Researcher: The target is UPF0102 protein Moth_0988 from Moorella thermoacetica: MTMTRRRRGQIGEAAAAALLADSGYRILERNYRCPLGEIDIVAAQGEEIVFIEVRTRSSQTFGTPQESVDGRKRLRLRRLAAYYLGSRGLAGRSCRFDVVAVWLDRQERVAGVEVIKGAF

The starting binder is an antibody Fv: VH: QVQLVQSGAEVKKPGASVKVSCKGSGYTFADSTIHWVRQAPGQRLEWIGEINPEKGTIYYNQKFKGRVTLTVDISASTAYMELSSLRSEDTAVYYCARSQYDYYYGEFIDVWGQGTLVTVSS VL: DVVMTQSPLSLPVTPGEPASISCRSSQSLPKGIYGIVLNWYLQKPGQSPQLLIYGLSKRYSGVPDRFSGSGSGTDFTLKISRVEAEDVGVYYCMQSFGDPATFGQGTKVEIK

Folding the sequences together gives this model.
């Protein structure tokens, strides 16, 4: 694990949380962990519980095909979400999965943040 | 009040090198990235690279790979661009420029030097 | 490289009338919190470029409010609501996120 990769992830998550809060999301948890894995951000928007993956990218990957959330990761996230809802007494609550893409410039400063609602 | 003042025009032969200086005043020099941009006659502006004086990070346009060197002297509030193995197509006005960063709007170049004409001819 | 394409390349104008300059990027530019990282510059005859608009639509300090920027996706526009004589020169759009940073070809605005 490199300091640069960890730092970029921290910058990206902070930017995502700030954008989500400014966009009417209420942050419930960050970096939720359980035996099944981790969820970057759990939030509420209206009546929905929203499970969010933060994807941080650099300017040096700009213009290349974006990495998608593959089928195995989607299935794992759905299982994590179910575990979260059960553990919080929220089973049956409407939920959604969003992706927040964060772009860092050449100097590793936030240059773009985008919410992709209902990404899966 | 914020100023970037560049060294004077240069006439060079093919194969030579040129080093252009860029002195900043009216702001804290280390706080801002310095960009270098050139404009050949009748051509668009072309980004050469950037240097962050505080972090020491440097990025070059790959077009100039191996021929350009960016440096700074923070104590003199001066940035330098050296371009080697000059060719006639390197004839251009060379600008230094500083940028600022806004968390909500991103990076933007706001102050430019007066430009330095470099002429490469046999 | 992100290619920035401007149109028109030459724009003769009558003083007092509006002008509009288009800039298209070869890829969507990253969206910031309030805008897109796209900047507009004016290079007056014999001068260095000067910043007009940054972050898509934010006017730089001292720039008259007759200048406005807008756009989305890959399509961006600089508008001058009423062109004045001092507005002549070459206008450039720029993206500074990609590697390398790139400029459009320029749009020469001149009085006809």
């Amino acid at each position: 694990m490199t300091m640069t990769r960890r730092r970029r992830g921290q910058i990206g998550e902070a930017a995502a949380a700030a954008l989500l809060a400014d966009s009417g999301y209420r942050i419930l948890e960050r970096n939720y962990r359980c035996p099944l894995g981790e969820i970057d951000i759990v939030a509420a928007q209206g009546e929905e519980i929203v499970f969010i993956e933060v994807r941080t990218r650099s300017s040096q990957t700009f213009g290349t095909p974006q990495e998608s959330v593959d089928g195995r990761k989607r299935l794992r996230l759905r299982r994590l979400a179910a575990y979260y809802l059960g553990s919080r007494g929220l089973a049956g609550r409407s939920c959604r999965f969003d992706v927040v893409a964060v772009w860092l410039d050449r100097q590793e400063r936030v240059a773009g943040v985008e919410v992709i609602k209902g990404a899966f | 009040q914020v100023q970037l003042v560049q060294s004077g025009a240069e006439v060079k032969k093919p194969g030579a090198s040129v080093k252009v200086s860029c002195k900043g005043s009216g702001y804290t020099f280390a706080d801002s990235t310095i960009h270098w941009v050139r404009q050949a006659p009748g051509q668009r502006l072309e980004w050469i690279g950037e240097i962050n004086p505080e972090k020491g990070t440097i990025y070059y346009n790959q077009k100039f790979k191996g021929r350009v060197t960016l440096t700074v002297d923070i104590s003199a509030s001066t940035a330098y661009m050296e371009l080697s193995s000059l060719r006639s197509e390197d004839t251009a006005v060379y600008y230094c420029a500083r940028s600022q960063y806004d968390y909500y709007y991103g990076e933007f170049i706001d102050v430019w030097g007066q430009g330095t004409l470099v002429t490469v001819s046999s | 490289d992100v290619v920035m394409t401007q149109s028109p390349l030459s724009l003769p104008v009558t003083p007092g009338e509006p002008a509009s300059i288009s800039c298209r990027s070869s890829q969507s530019l990253p969206k910031g919190i309030y805008g897109i990282v796209l900047n507009w510059y004016l290079q007056k005859p014999g001068q260095s470029p000067q910043l007009l608009i940054y972050g898509l639509s934010k006017r730089y300090s001292g720039v008259p409010d007759r200048f406005s920027g807008s756009g989305s996706g890959t399509d961006f526009t600089l508008k001058i609501s009423r062109v004045e004589a001092e507005d002549v020169g070459v206008y450039y759009c720029m993206q500074s996120f990609g590697d390398p940073a790139t400029f459009g070809q320029g749009t020469k605005v001149e009085i006809k």

Where does it sit?

Modeller: All structures and binding outcomes here are computed, with no experimental support. Numbering is sequential along each chain, and residues without a VH or VL label are the target's. VH holds the loop spanning Asp105 to Val110, while VL reaches Arg106 and the neighbouring surface around Phe62, Trp103 and Ala111.

Researcher: VH Tyr103, in CDR-H3, rests against Val110. Would Tyr103 to Phe make a stronger or weaker candidate?

Modeller: Probably weaker, by prediction. No reliable pose emerges, so the contacts cannot explain why.

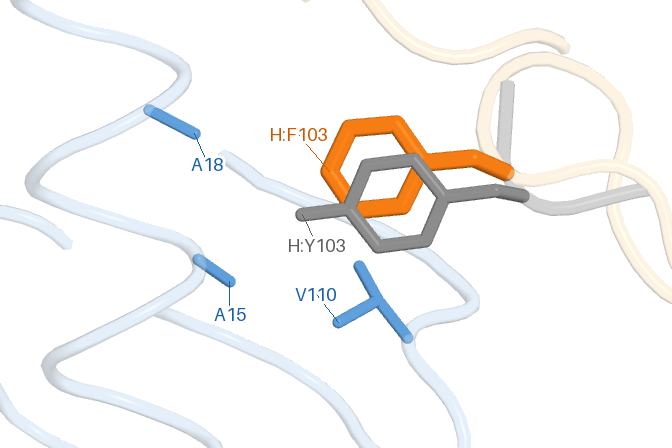
VH Tyr103 to Phe, with the old side chain gray, the new one orange, and target Ala15, Ala18 and Val110 blue. Here and below, any dashes link polar atoms that lie close in one sampled model; only those that persist from model to model count as bonds in the text.

Researcher: VL Ser28, in CDR-L1, grazes Phe62. Is Ser28 to Val predicted to bind more strongly?

Modeller: No, it is predicted to bind far more weakly, and its placement is uncertain. A branched, nonpolar side chain may disturb this loop.

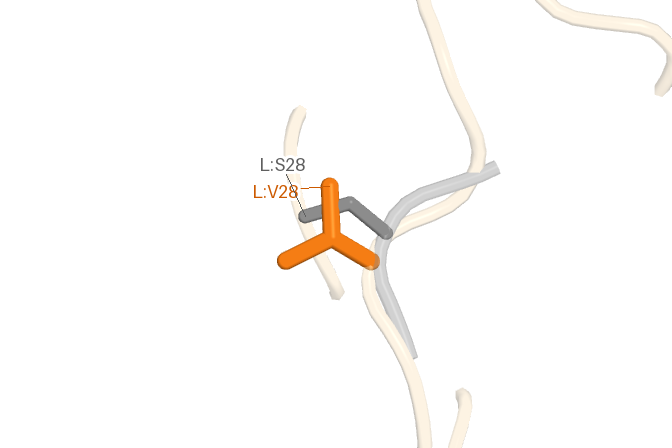
VL Ser28 to Val, with the old binder overlaid on the new pose.

Researcher: VL Pro30 lies against Phe62 and Trp103. Is Pro30 to Leu a predicted improvement?

Modeller: No, a large step backward, without a dependable pose. Proline's rigid ring may shape CDR-L1 to fit those aromatics.

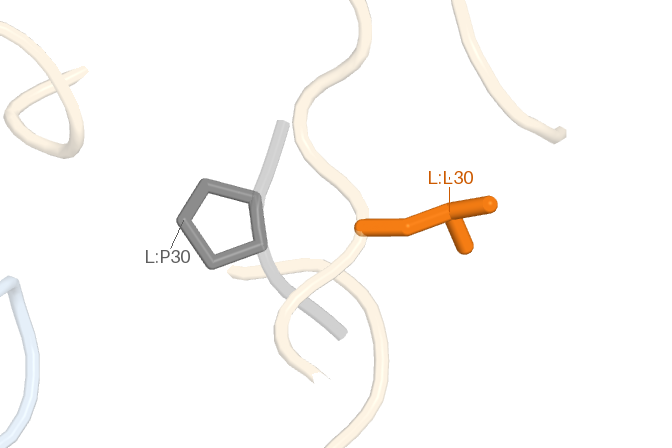
VL Pro30 to Leu, with the old binder overlaid on the new pose.

Researcher: VL Gln27 touches Phe62 and Gly63, hydrogen-bonding to the latter's backbone. Does Gln27 to Phe impair binding?

Modeller: No, predicted binding is left intact. Phenylalanine touches both residues without the hydrogen bond, which suggests that bond is dispensable. The substitution is not kept.

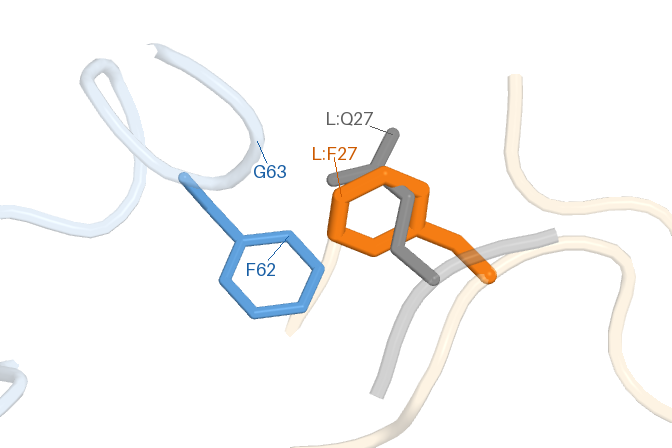
VL Gln27 to Phe, with target Phe62 and Gly63.

Researcher: VH Glu50, in CDR-H2, packs and forms a salt bridge with Arg106, and hydrogen-bonds to Gln107. Is Glu50 to Asp worse?

Modeller: No, they are computed to be comparable. The shorter aspartate retains only the salt bridge, so charge may be what counts here. Glutamate stays.

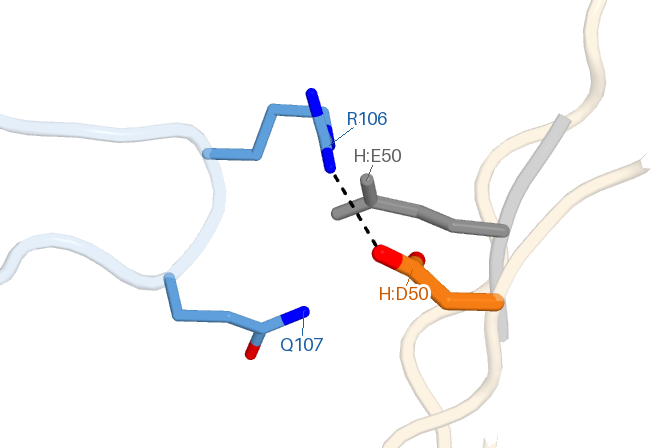
VH Glu50 to Asp, with target Arg106 and Gln107.

Researcher: VH Glu107, in CDR-H3, forms a salt bridge with Arg109 near the like-charged Asp105. Would Glu107 to Asp be stronger or weaker?

Modeller: Probably weaker in the model, with no trustworthy pose. This salt bridge may need glutamate's longer reach.

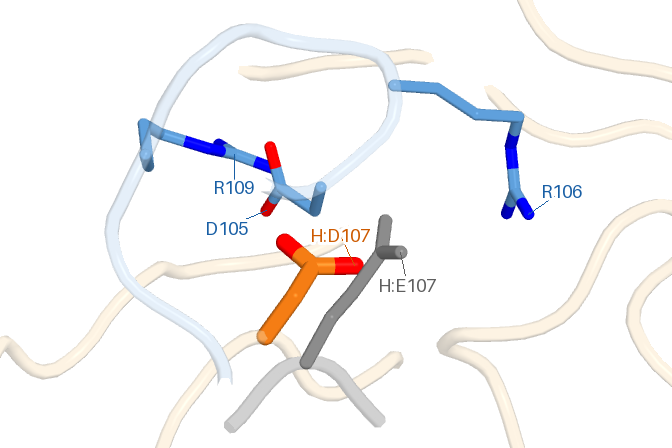
VH Glu107 to Asp, with target Asp105, Arg106 and Arg109.

Researcher: VL Phe97, in CDR-L3, contacts Ser59, Phe62, Trp103, Leu104, Asp105 and Ala111, and its backbone hydrogen-bonds to Arg106. Is Phe97 to Asp predicted to bind more strongly?

Modeller: No, weaker binding is expected, and the pose is unresolved. Burying a charge against this largely nonpolar patch is probably costly.

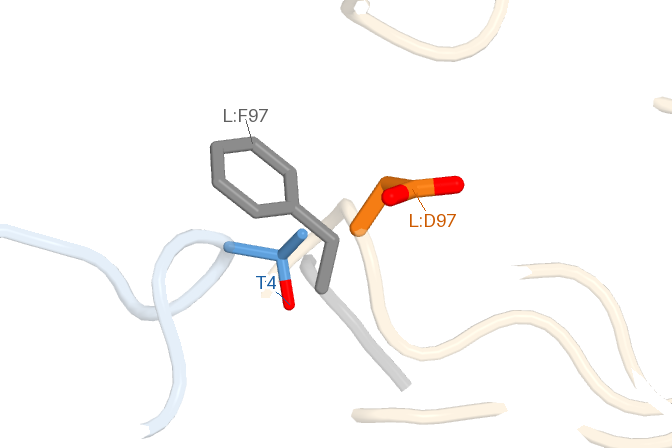
VL Phe97 to Asp, with target Thr4 and the old binder overlaid on the new pose.

Researcher: VH Thr33, in CDR-H1, only brushes Gln107. Is Thr33 to Ile predicted to improve on the working design?

Modeller: Yes, an improvement, and it is carried forward. The larger isoleucine packs against Gln107, which apparently outweighs losing VH Asn52's packing and VH Lys55's hydrogen bond with that residue.

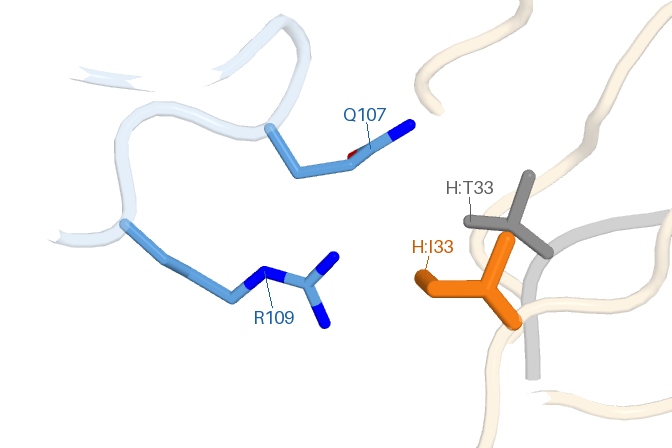
VH Thr33 to Ile, with target Gln107 and Arg109.

Researcher: VL Phe97 still covers the patch around Phe62, Trp103 and Ala111. Does Phe97 to Lys impair binding?

Modeller: Yes, predicted binding is severely impaired, with no convincing pose. The patch seems to reject either charge.

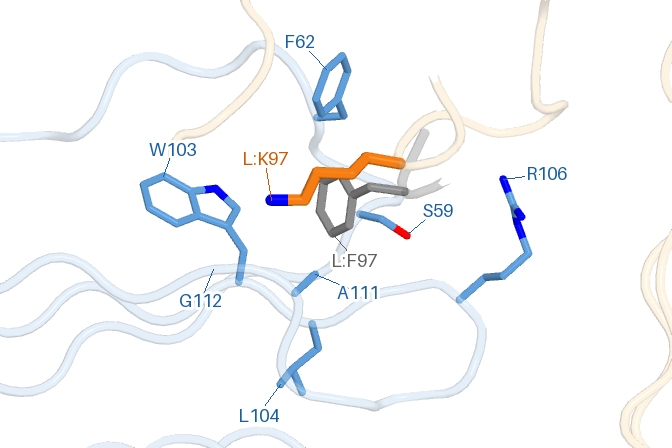
VL Phe97 to Lys, with target residues including Phe62, Trp103 and Ala111.

Researcher: VH Tyr59, in CDR-H2, leans on Arg106 and hydrogen-bonds to its backbone. Is Tyr59 to Glu worse than the working design?

Modeller: Yes, it is predicted to be worse. Glutamate still touches Arg106 but loses the hydrogen bond, perhaps for lack of reach. A new salt bridge from VH Glu107 to Arg106 apparently cannot compensate.

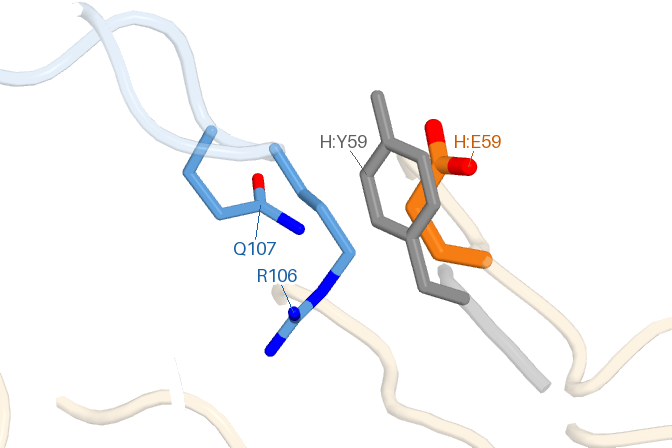
VH Tyr59 to Glu, with target Arg106 and Gln107.

Researcher: Consider VH Ala30 to Thr, VH Gln100 to Glu and VH Tyr103 to Phe together. The alanine and glutamine make no lasting contact, and the tyrosine now hydrogen-bonds to Ala15's backbone. Stronger or weaker?

Modeller: Stronger, the prediction says, and all three join the working design. Phenylalanine settles against Ala15 and Ala18, a nonpolar helix face that plausibly suits it, while the other two still lack steady contacts. Yet that substitution alone was probably worse in the starting design, so none can take individual credit.

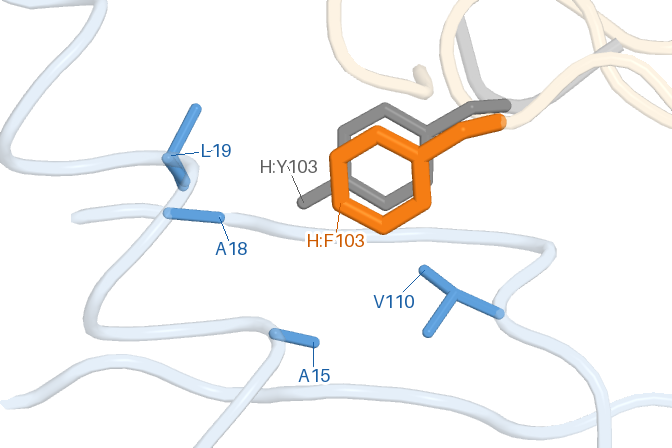
VH Tyr103 to Phe, with target Ala15, Ala18, Leu19 and Val110.

Researcher: VL Phe97 now touches Ser59, Phe62, Trp103 and Ala111. Is Phe97 to Ile predicted to bind more strongly?

Modeller: No, the modelled binding is weaker. Isoleucine keeps all but Ser59, and hydrogen bonds from VH Thr57 to Gln107 and VL Ser96 to Arg106 disappear. Nearby VL residues gain some packing, but the broad aromatic ring seems to fit better than a smaller nonpolar group.

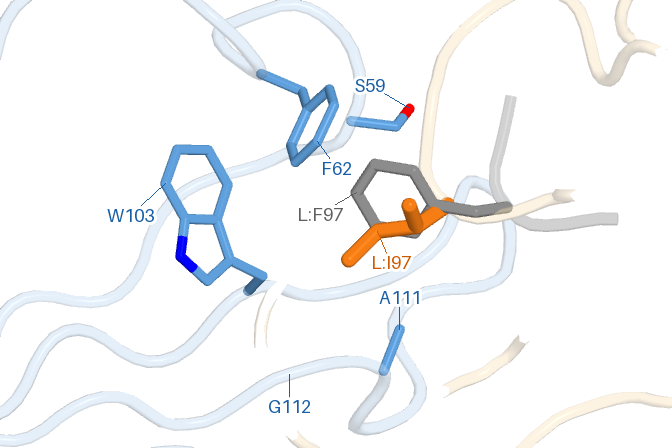
VL Phe97 to Ile, with target Ser59, Phe62, Trp103 and Ala111.

Researcher: VH Ile33 touches Gln107, VH Tyr101 touches Arg109 and Val110 while hydrogen-bonding to the latter's backbone, and VH Phe103 touches Ala15 and Ala18. Is combining Ile33 to Val, Tyr101 to Ile and Phe103 to Glu a predicted improvement?

Modeller: No, a major step backward, leaving the placement unclear. Losing two rings and putting a charge beside the alanines could both contribute, but the effects cannot be separated.

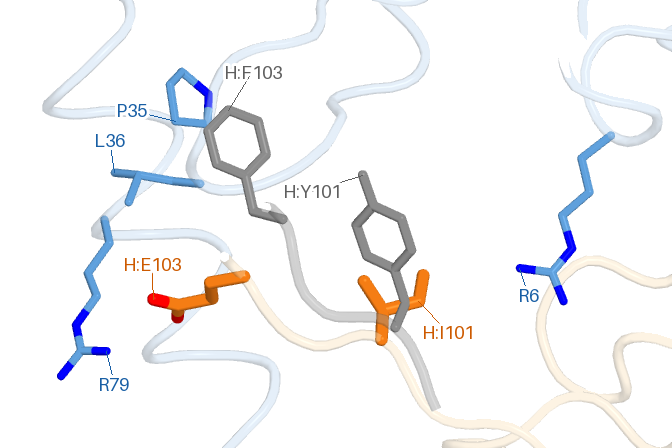
VH Phe103 to Glu and VH Tyr101 to Ile, with target Arg6, Pro35, Leu36 and Arg79 and the old binder overlaid on the new pose.

Researcher: VL Ser96, in CDR-L3, hydrogen-bonds through its backbone to Arg106. Does Ser96 to Thr impair binding?

Modeller: No, it improves predicted binding and is kept. That bond persists, while VL Phe97 regains its Asp105 contact and its backbone bond to Arg106, and VL Pro30 shifts from Gly112 to Ala111. Threonine's branching may steady the loop.

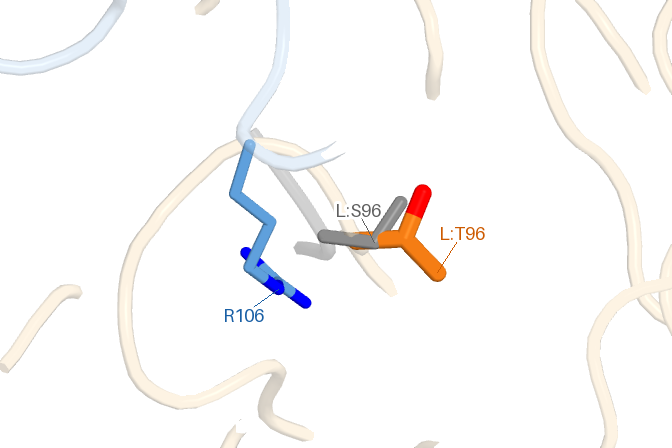
VL Ser96 to Thr, with target Arg106.

Researcher: VH Phe103 now covers Ala14, Ala15 and Ala18, VH Glu107 pairs with Arg109, and VL Gly32 skims Ala111 through Val113. Is a variant with Phe103 to Tyr, Glu107 to Tyr and Gly32 to Asn worse than the working design?

Modeller: Yes, far worse by prediction, with no credible pose. Removing the salt bridge or crowding the strand beside the glycine might be responsible, though no substitution can be singled out.

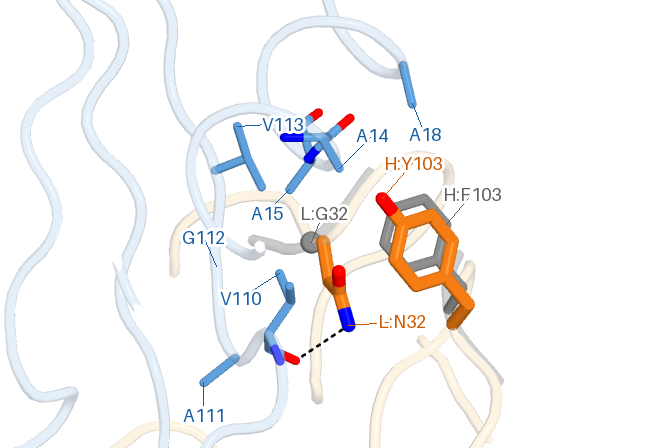
VH Phe103 to Tyr and VL Gly32 to Asn, with target Ala14, Ala15, Ala18 and Val110 through Val113.

Researcher: VL Tyr34, in CDR-L1, sits against Asp22. Would Tyr34 to Arg make a stronger or weaker candidate?

Modeller: Stronger, as modelled, and it is kept. Arginine forms a salt bridge with Asp22. VL Gly32 also gains a backbone-to-backbone hydrogen bond with Ala111, and VL Ile33 packs against Ala18 and Val113, so the charge pair may help seat the whole loop.

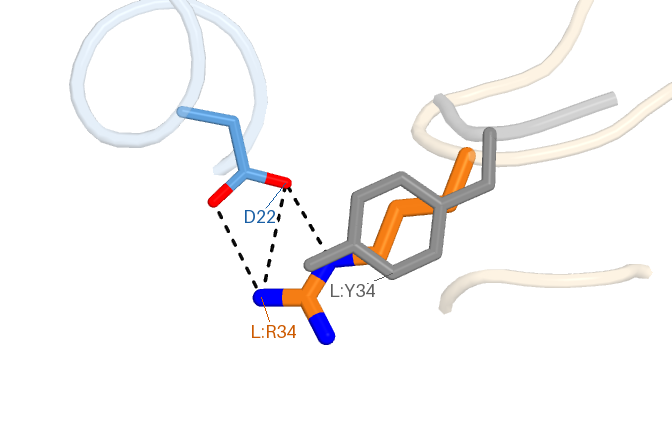
VL Tyr34 to Arg, with target Asp22.

Researcher: Which design is best overall?

Modeller: That variant, which has a confidently modelled interface and is predicted to bind far better than the start. It carries VH Ala30 to Thr, Thr33 to Ile, Gln100 to Glu and Tyr103 to Phe, plus VL Tyr34 to Arg and Ser96 to Thr.

Its sequence is: VH: QVQLVQSGAEVKKPGASVKVSCKGSGYTFTDSIIHWVRQAPGQRLEWIGEINPEKGTIYYNQKFKGRVTLTVDISASTAYMELSSLRSEDTAVYYCARSEYDFYYGEFIDVWGQGTLVTVSS VL: DVVMTQSPLSLPVTPGEPASISCRSSQSLPKGIRGIVLNWYLQKPGQSPQLLIYGLSKRYSGVPDRFSGSGSGTDFTLKISRVEAEDVGVYYCMQTFGDPATFGQGTKVEIK

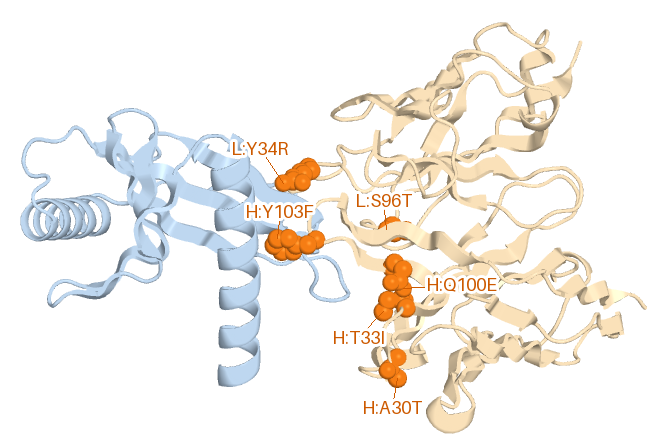
The final complex, with the target pale blue, the binder pale orange and the changed side chains as orange spheres.

Researcher: What does this target want from a binder?

Modeller: Around Arg106 and Gln107, the predictions favor an acid at VH 50, tyrosine at VH 59, isoleucine at VH 33 and backbone hydrogen bonds from CDR-L3, with threonine at VL 96. VH Tyr101 lies along Arg109 and Val110, and Arg109 probably prefers glutamate to aspartate at VH 107.

On the nonpolar patch around Phe62 and Ala111, they favor the rings of VL Phe97 and VL Pro30. On the helix, they favor arginine at VL 34 opposite Asp22, with VH Phe103 over the alanines, though that phenylalanine is supported only alongside its companion substitutions.

They disfavor a charge or a smaller aliphatic side chain at VL 97, glutamate at VH 59, and the bulkier valine at VL 28 or leucine at VL 30.